The site on this Post-SET domain-containing protein posed a mixed chemical problem: exposed nonpolar side chains lay among acidic and basic groups, across helices, strands and loops. A binder had to cover the former without burying the latter unpaired.

Target sequence: MNREERIGMNEAVFRDVNERIQDVASAFDLTKEPLDLICECGDASCVERISLTRDEYERVRAESHLFAVASGHVAPDVEEVVETRSGYDVVRKFKGAPAEIAQKTDPRSGS

Starting minibinder, 81 residues: NLQVNMTDEELISLMQAVAEIPRELVRRLRRMLRRQGKSEGEVDRQANALKRRQRESNAPYGPHFKSPAAKRRHEAVLLSV

Computed backbone of the complex, before any changes:
């Protein structure tokens, strides 16, 4: 697996973890305050947490190619920063292999 | 379907890094219900339901462990919630 593929698959795992955290929190009405989630960068050793409101999180999930990463954790060879917030950046995968991996692994795109 | 392509050590590190999130959610639920005036019995019932839901939500990661030691460590993280 090359670097782009490894980054993309790791980000898909991190996104899936965040989706599950968000789903559980929503089921118990716990999303009225910002929720602690994990950084979705492709570094398997990253342990940073990020804090998003429900609306912020849904904006990130609105497109398969968007991820939320800890500030400065952008991987500039595969993605660009499209929004900077306090404590996290929103990144968008470049067109091509990075975007294709993000799209085909997106659990929402199959529903 | 998501194919987890992480080593056991990477997956354990991820699970350990996120373990506090489930604990914080249980504390948040208890505070919310108490603020609403719920009895301690109701608070405990809902907290236990949340803990169960969190364990179920994390269950898919269990099959990805390649060794029994890693599986036991993952289960320990789940029980610590």
């Amino acid at each position: 697996m090359n670097r782009e593929e490894r980054i993309g698959m790791n980000e898909a795992v991190f996104r899936d973890v965040n989706e599950r955290i968000q789903d559980v929190a929503s089921a118990f009405d716990l999303t009225k305050e910002p929720l602690d989630l994990i950084c979705e960068c492709g570094d398997a050793s990253c342990v940073e947490r990020i804090s998003l409101t429900r609306d912020e999180y849904e904006r990130v999930r609105a497109e398969s190619h968007l991820f939320a990463v800890a500030s400065g954790h952008v991987a500039p060879d595969v993605e660009e920063v499209v929004e900077t917030r306090s404590g996290y950046d929103v990144v968008r995968k470049f067109k091509g292999a990075p975007a294709e991996i993000a799209q085909k692994t997106d659990p929402r795109s199959g529903s | 379907n998501l194919q987890v392509n992480m080593t056991d050590e990477e997956l354990i590190s991820l699970m350990q890094a996120v373990a506090e999130i489930p604990r914080e959610l249980v504390r948040r639920l208890r505070r919310m219900l108490r603020r609403q005036g719920k009895s301690e019995g109701e608070v405990d019932r809902q907290a236990n339901a949340l803990k169960r839901r969190q364990r179920e939500s994390n269950a898919p990661y269990g099959p990805h462990f390649k060794s029994p030691a890693a599986k036991r460590r993952h289960e320990a993280v789940l029980l610590s919630v």

All structures and binding outcomes were predicted computationally, not measured. Each step modified the best design so far, called the reference. Residues belong to the binder unless assigned to the target.

## Step 1

L2K replaced a loop leucine against target Ala12, Val13 and Asp16; R28S, a helix 1 arginine bonded to target backbone; and L50F, a helix 2 leucine on target Phe28. Predicted affinity was far lower than the reference's. In a different pose, Lys2 disengaged, Ser28 bonded to target Asp36 and Arg49, and Phe50 added target Val24. Losing separate anchors may have unseated the binder.

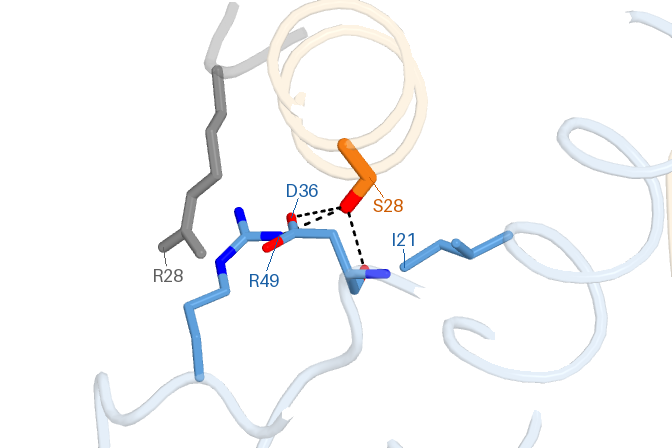
R28S beside target Ile21, Asp36 and Arg49, binders overlaid (old side chain gray, new orange, target blue). Throughout, dashed lines are the polar contacts of just the one model drawn; the discussion ignores those that don't recur across predictions.

## Step 2

E10K and E20L removed helix 1 glutamates touching target Ala44 and Arg49, respectively; Q54L replaced a glutamine grazing target Val24. The variant behaved as a compromised binder in the prediction. Lys10 bonded to target Asp43's backbone and Leu54 engaged target Val24, but Leu20 scarcely reached target Arg49, which may prefer an acidic neighbor.

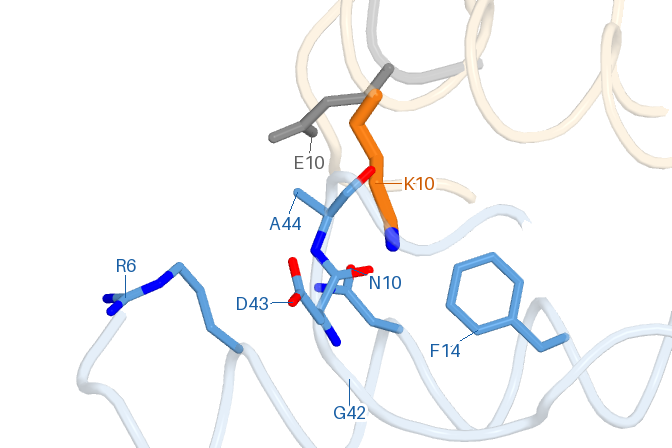
E10K near target Phe14, Asp43 and Ala44.

## Step 3

E24Y changed an unengaged glutamate, M32S a methionine on target Leu30, and R53L an arginine across target Val24 and Phe28. According to the prediction, binding was about unchanged. Tyr24 met target Leu35 and Asp36, perhaps offsetting the reduced reach of Ser32 and Leu53. The substitutions were not kept.

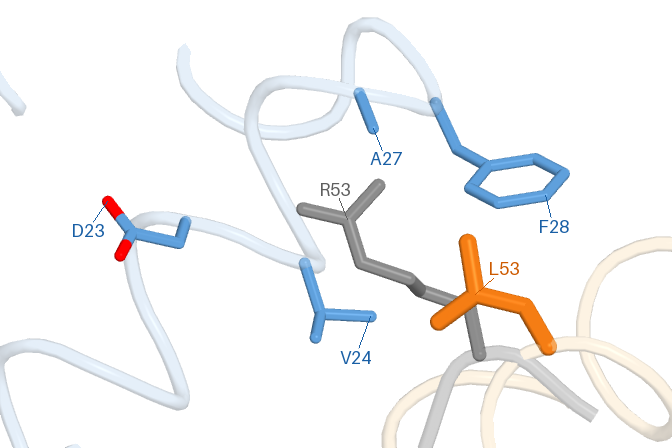
R53L near target Val24 and Phe28.

## Step 4

N5L altered a contact with target Met1, I21G deleted a side chain nestled among target Ile21, Asp36, Leu37 and Arg49, and R28H replaced the backbone-bonding arginine. The variant was predicted to associate less readily. The binder repositioned, with Leu5 on target Ala25 and Leu35, and Gly21 and His28 disengaged. Glycine probably cost both packing and helix stability.

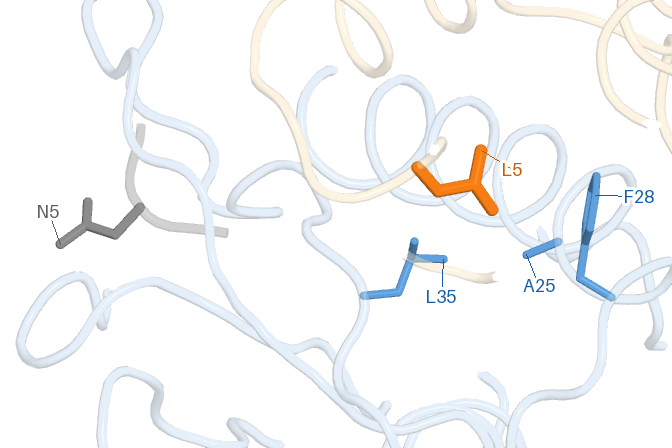
N5L near target Ala25, Phe28 and Leu35, binders overlaid.

## Step 5

L2N made the leucine on target Val13 polar, M6I replaced a loop methionine skimming target Phe14, and E24A shortened the unengaged glutamate. Computed affinity was far lower. No reliable pose emerged, so contacts could not explain why.

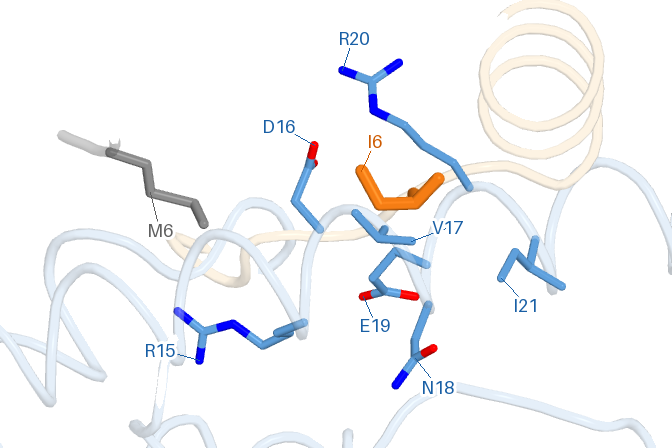
M6I overlaid on the reference pose, with target Asp16, Val17 and Arg20.

## Step 6

E20Y, L25A and R28P changed helix 1 residues touching, respectively, target Arg49, target Ala25 and Leu30, and the target's loop backbone. The variant was modelled as a severely compromised binder. Its placement was uncertain; proline, lacking an amide hydrogen, may have disrupted the helix.

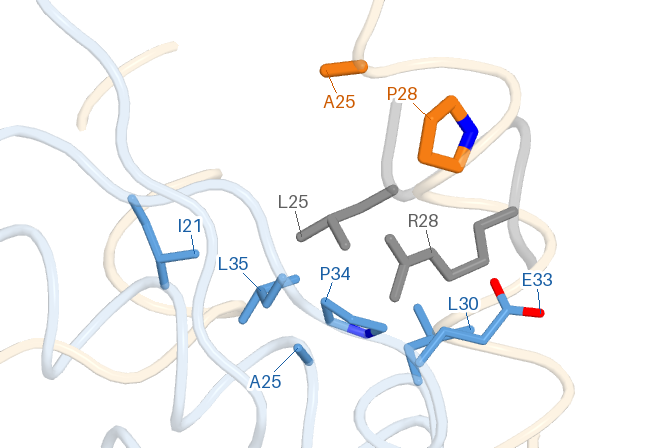
R28P and L25A overlaid on the reference pose, near target Ala25, Leu30 and Pro34.

## Step 7

L2V shortened the leucine on target Val13, while M6R and E10R put positive charges at positions bordering target Ala44. The variant was predicted to bind far worse. The pose shifted and all three positions disengaged, as did Val4 and Asn5. Arginines plausibly suited this largely nonpolar patch poorly.

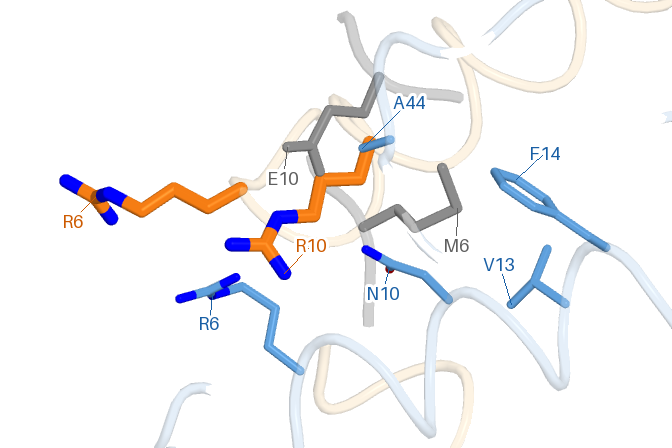
E10R and M6R near target Arg6, Val13, Phe14 and Ala44.

## Step 8

E10Q neutralized the glutamate on target Ala44, M32R replaced the methionine on target Leu30, and A69E changed an unengaged helix 3 alanine. The variant was predicted to associate far more readily and became the reference. Gln10 added a hydrogen bond to target Ser45. Arg32 bonded to the backbone of target Phe28 and Asp29 and formed a salt bridge with the latter, while Glu69 stayed clear. Polar anchors at both ends of helix 1 probably helped, although no substitution was isolated.

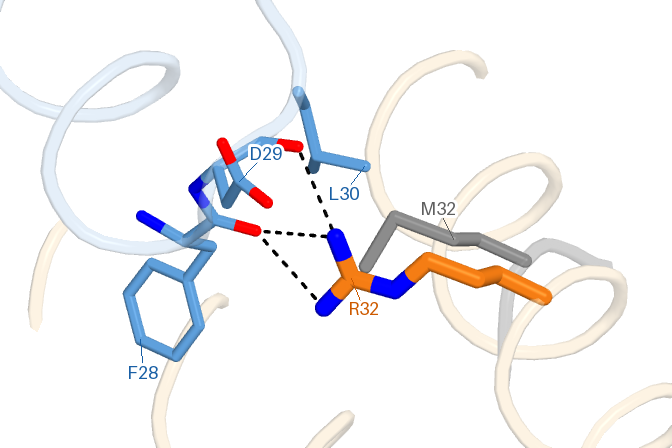
M32R near target Phe28, Asp29 and Leu30.

## Step 9

V4F and M6W enlarged loop residues on target Val13, and V18I a helix 1 valine against target Val17, Ile21 and Ile38. Predicted affinity was lower. Trp6 bonded to target Asn10, but Ile18 lost target Ile21, and Gln10 lost target Ala44 and Ser45. The extra bulk may have displaced neighboring contacts.

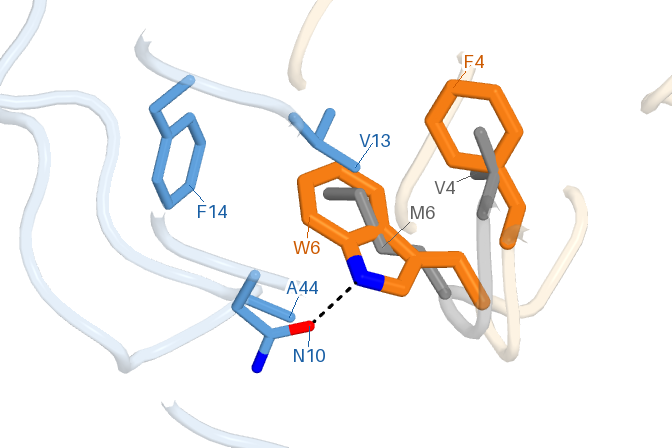
M6W and V4F near target Asn10, Val13 and Phe14.

## Step 10

L2F enlarged the leucine on target Val13, R32Y replaced target Asp29's partner, and R53V shortened the arginine on target Val24 and Phe28. The variant behaved as a much poorer binder in the model. Phe2 and Val53 kept the same neighbors, whereas Tyr32 turned to target Leu30 and Glu33. Losing the bonds to target Asp29 plausibly contributed, as did valine's low helix propensity.

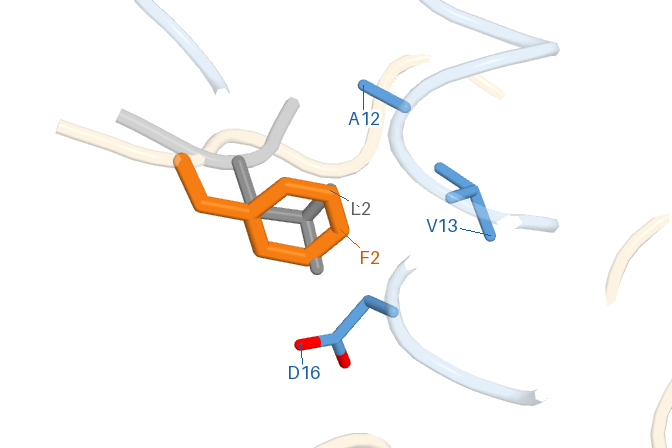
L2F near target Ala12, Val13 and Asp16.

## Step 11

I21L reshaped the side chain against target Leu37 and Ile38, R32Q neutralized target Asp29's partner, and L50Q made the leucine on target Val24 and Phe28 polar. Predicted binding was far worse. Disturbed nonpolar packing was a possible cause, but no dependable pose supported it.

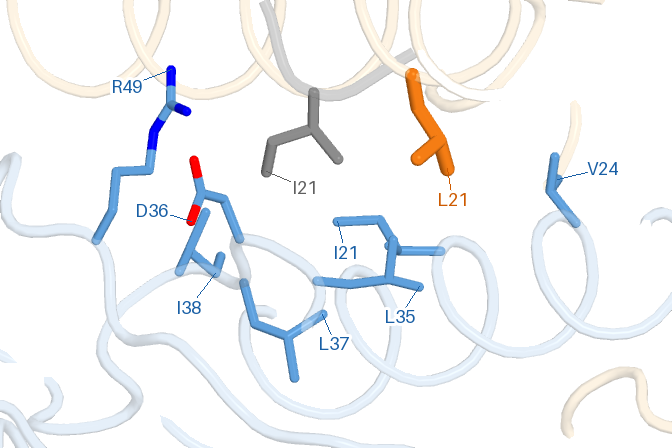
I21L near target Ile21, Leu37 and Ile38.

## Step 12

L25I changed a leucine on target Ala25, Leu30 and Leu35; S57R and Y61R replaced helix 2 residues hydrogen-bonded to target Arg20. The variant was expected to associate far less readily. Arg57 and Arg61 paired with target Asp23 and Asp16, respectively, but both lay near target Arg20, suggesting that repulsion outweighed the salt bridges.

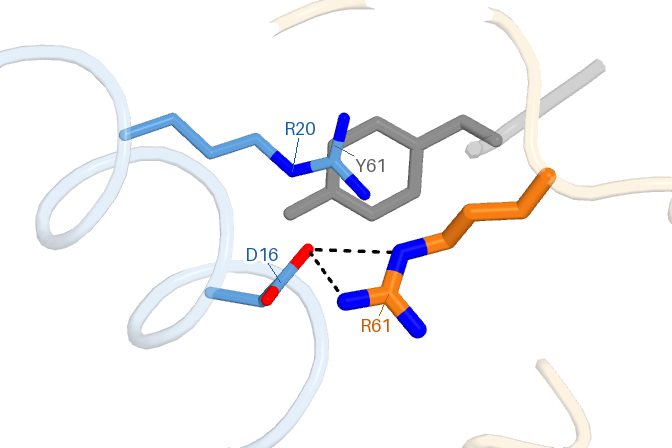
Y61R near target Asp16 and Arg20, binders overlaid.

## Step 13

Q10I replaced target Ser45's partner, A17L enlarged an alanine on target Val47, and R53K exchanged the arginine on target Val24 and Phe28. Computed affinity was far lower. Lys53 kept those neighbors, but the pose shifted: Ile10 met target Asn10 and Val13, Leu17 met target Ile38, and Leu2 lost its contacts. Position 17 may have lacked room for leucine.

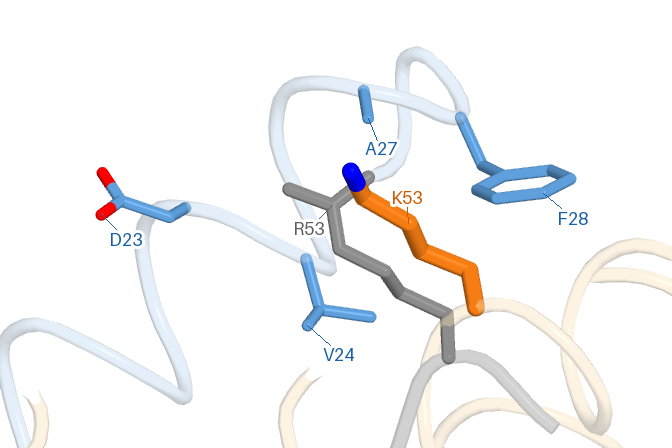
R53K near target Val24 and Phe28.

## Step 14

S13P changed a helix 1 serine grazing target Val47, D44N an unengaged aspartate, and L50M the leucine on target Val24 and Phe28. The variant was modelled as a much weaker binder. Met50 retained both neighbors, but Leu2 lost its hold. Proline may have distorted the helix and displaced the preceding loop.

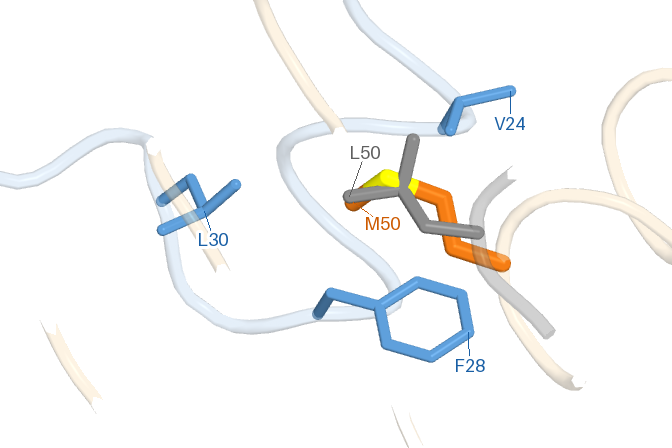
L50M near target Val24, Phe28 and Leu30.

## Step 15

Q10G, R28Q and Y61H replaced the polar partners of, respectively, target Ser45, target Glu33, and target Asp16 and Arg20. According to the prediction, the variant bound far worse. In a shifted pose, Gly10 and Gln28 made only marginal contact and His61 no stable contact. The smaller residues probably could not reach their partners.

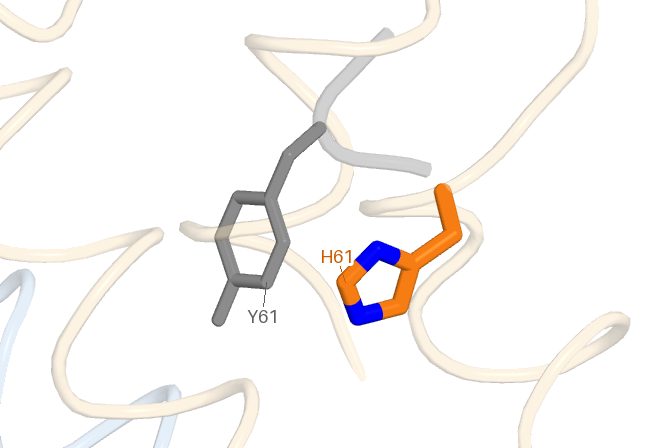
Y61H, with the binders overlaid.

## Step 16

P22I replaced an unengaged helix 1 proline, R53F the arginine on target Val24 and Phe28, and P60D a helix 2 proline grazing target Arg20. The variant was predicted to associate more readily and became the reference. Phe53 extended onto target Asp23 and Ala27, Asp60 formed a salt bridge with target Arg20, and Ile22 brushed target Val24. Broader packing, charge pairing and removal of helical prolines could each have helped.

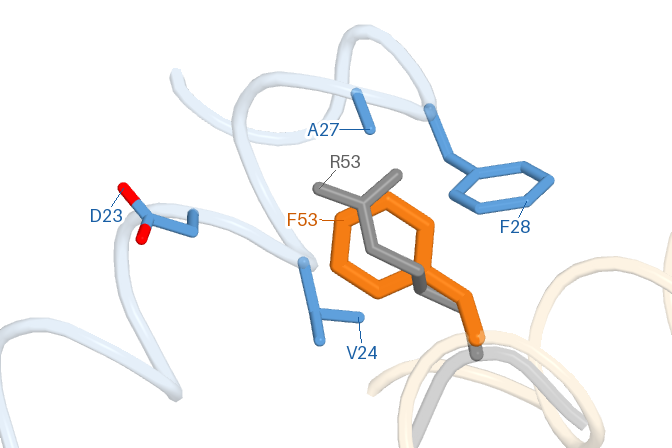
R53F near target Asp23, Val24, Ala27 and Phe28.

## Step 17

V26I changed an unengaged valine, F53E the ring over target Val24 and Phe28, and D60E target Arg20's partner. Predicted affinity was about the same, and the reference stood. Glu60 preserved the salt bridge, while Glu53 touched only target Phe28, suggesting that the ring was dispensable.

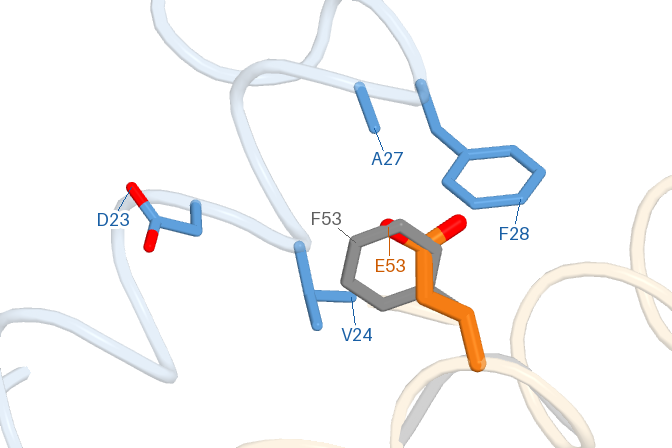
F53E near target Val24, Ala27 and Phe28.

## Step 18

E24Q neutralized a glutamate between target Asp36 and Arg49, L25F enlarged the leucine on target Leu30, and D60S replaced the acid paired with target Arg20. The variant was modelled as a roughly equivalent binder and was not kept. Ser60 hydrogen-bonded to target Arg20, and Phe25 added target Ile21 and Val24, possibly compensating for the lost salt bridges.

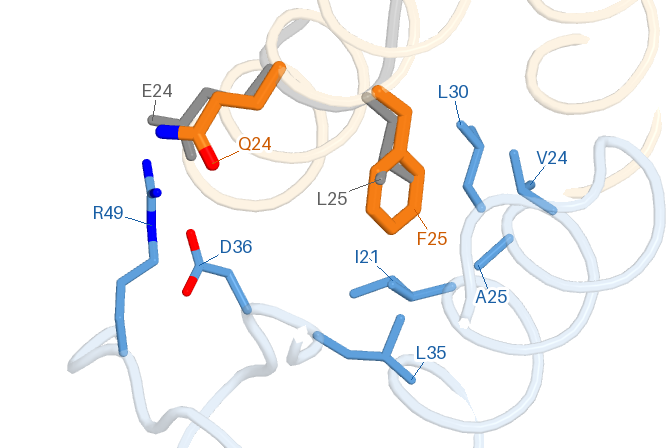
L25F and E24Q near target Ile21, Val24, Asp36 and Arg49.

## Step 19

L14Q replaced a leucine on target Phe14, Val17 and Ile38, E20D shortened an acid grazing target Arg49, and R32Q neutralized target Asp29's partner. Predicted binding was about unchanged, so the reference remained. Gln14 bonded to the backbone of target Ala44 and Cys46, and Gln32 to that of target Asp29, perhaps offsetting lost packing and charge pairing.

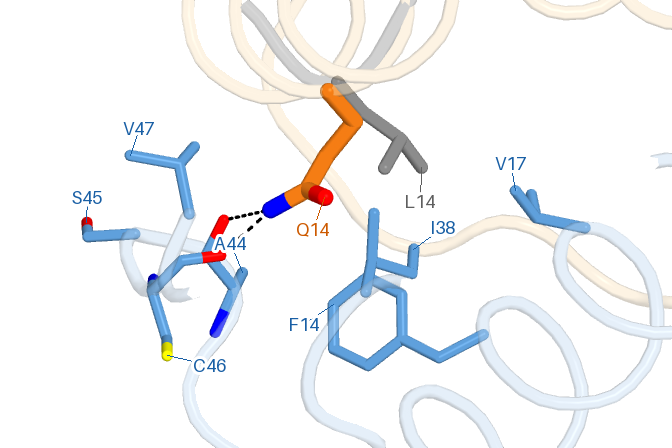
L14Q near target Phe14, Ala44 and Cys46.

## Final design and target preferences

The best design came from step 16. It carried E10Q, P22I, M32R, R53F, P60D and A69E and was predicted, with a confidently modelled interface, to bind far better than the start.

Final sequence: NLQVNMTDEQLISLMQAVAEIIRELVRRLRRRLRRQGKSEGEVDRQANALKRFQRESNADYGPHFKSPEAKRRHEAVLLSV

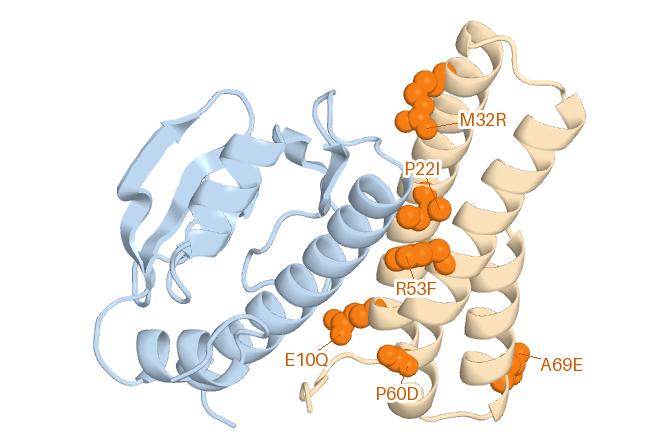
The final complex, with the target pale blue, the binder pale orange and substituted side chains as orange spheres.

Because substitutions always came in groups, preferences at single positions remained inferences. The predictions favored a nonpolar center: Leu2, Val4 and Met6 around target Val13; a small Ala17 on target Val47; Val18, Ile21 and Leu25 between the target's helix and strand; and Leu50 on target Val24 and Phe28.

Around it, they favored polar partners: Gln10 for target Ser45, Arg28 for target Glu33 and nearby backbone, a hydrogen-bond donor at position 32 for target Asp29, Tyr61 for target Asp16 and Arg20, and an acid or serine at position 60 for target Arg20. Positions 14, 24, 25 and 53 tolerated some variety. The predictions disfavored combinations that put prolines into helix 1, crowded target Arg20 with positive charge, or replaced Leu2, Met6, Ile21, Arg28 or Tyr61.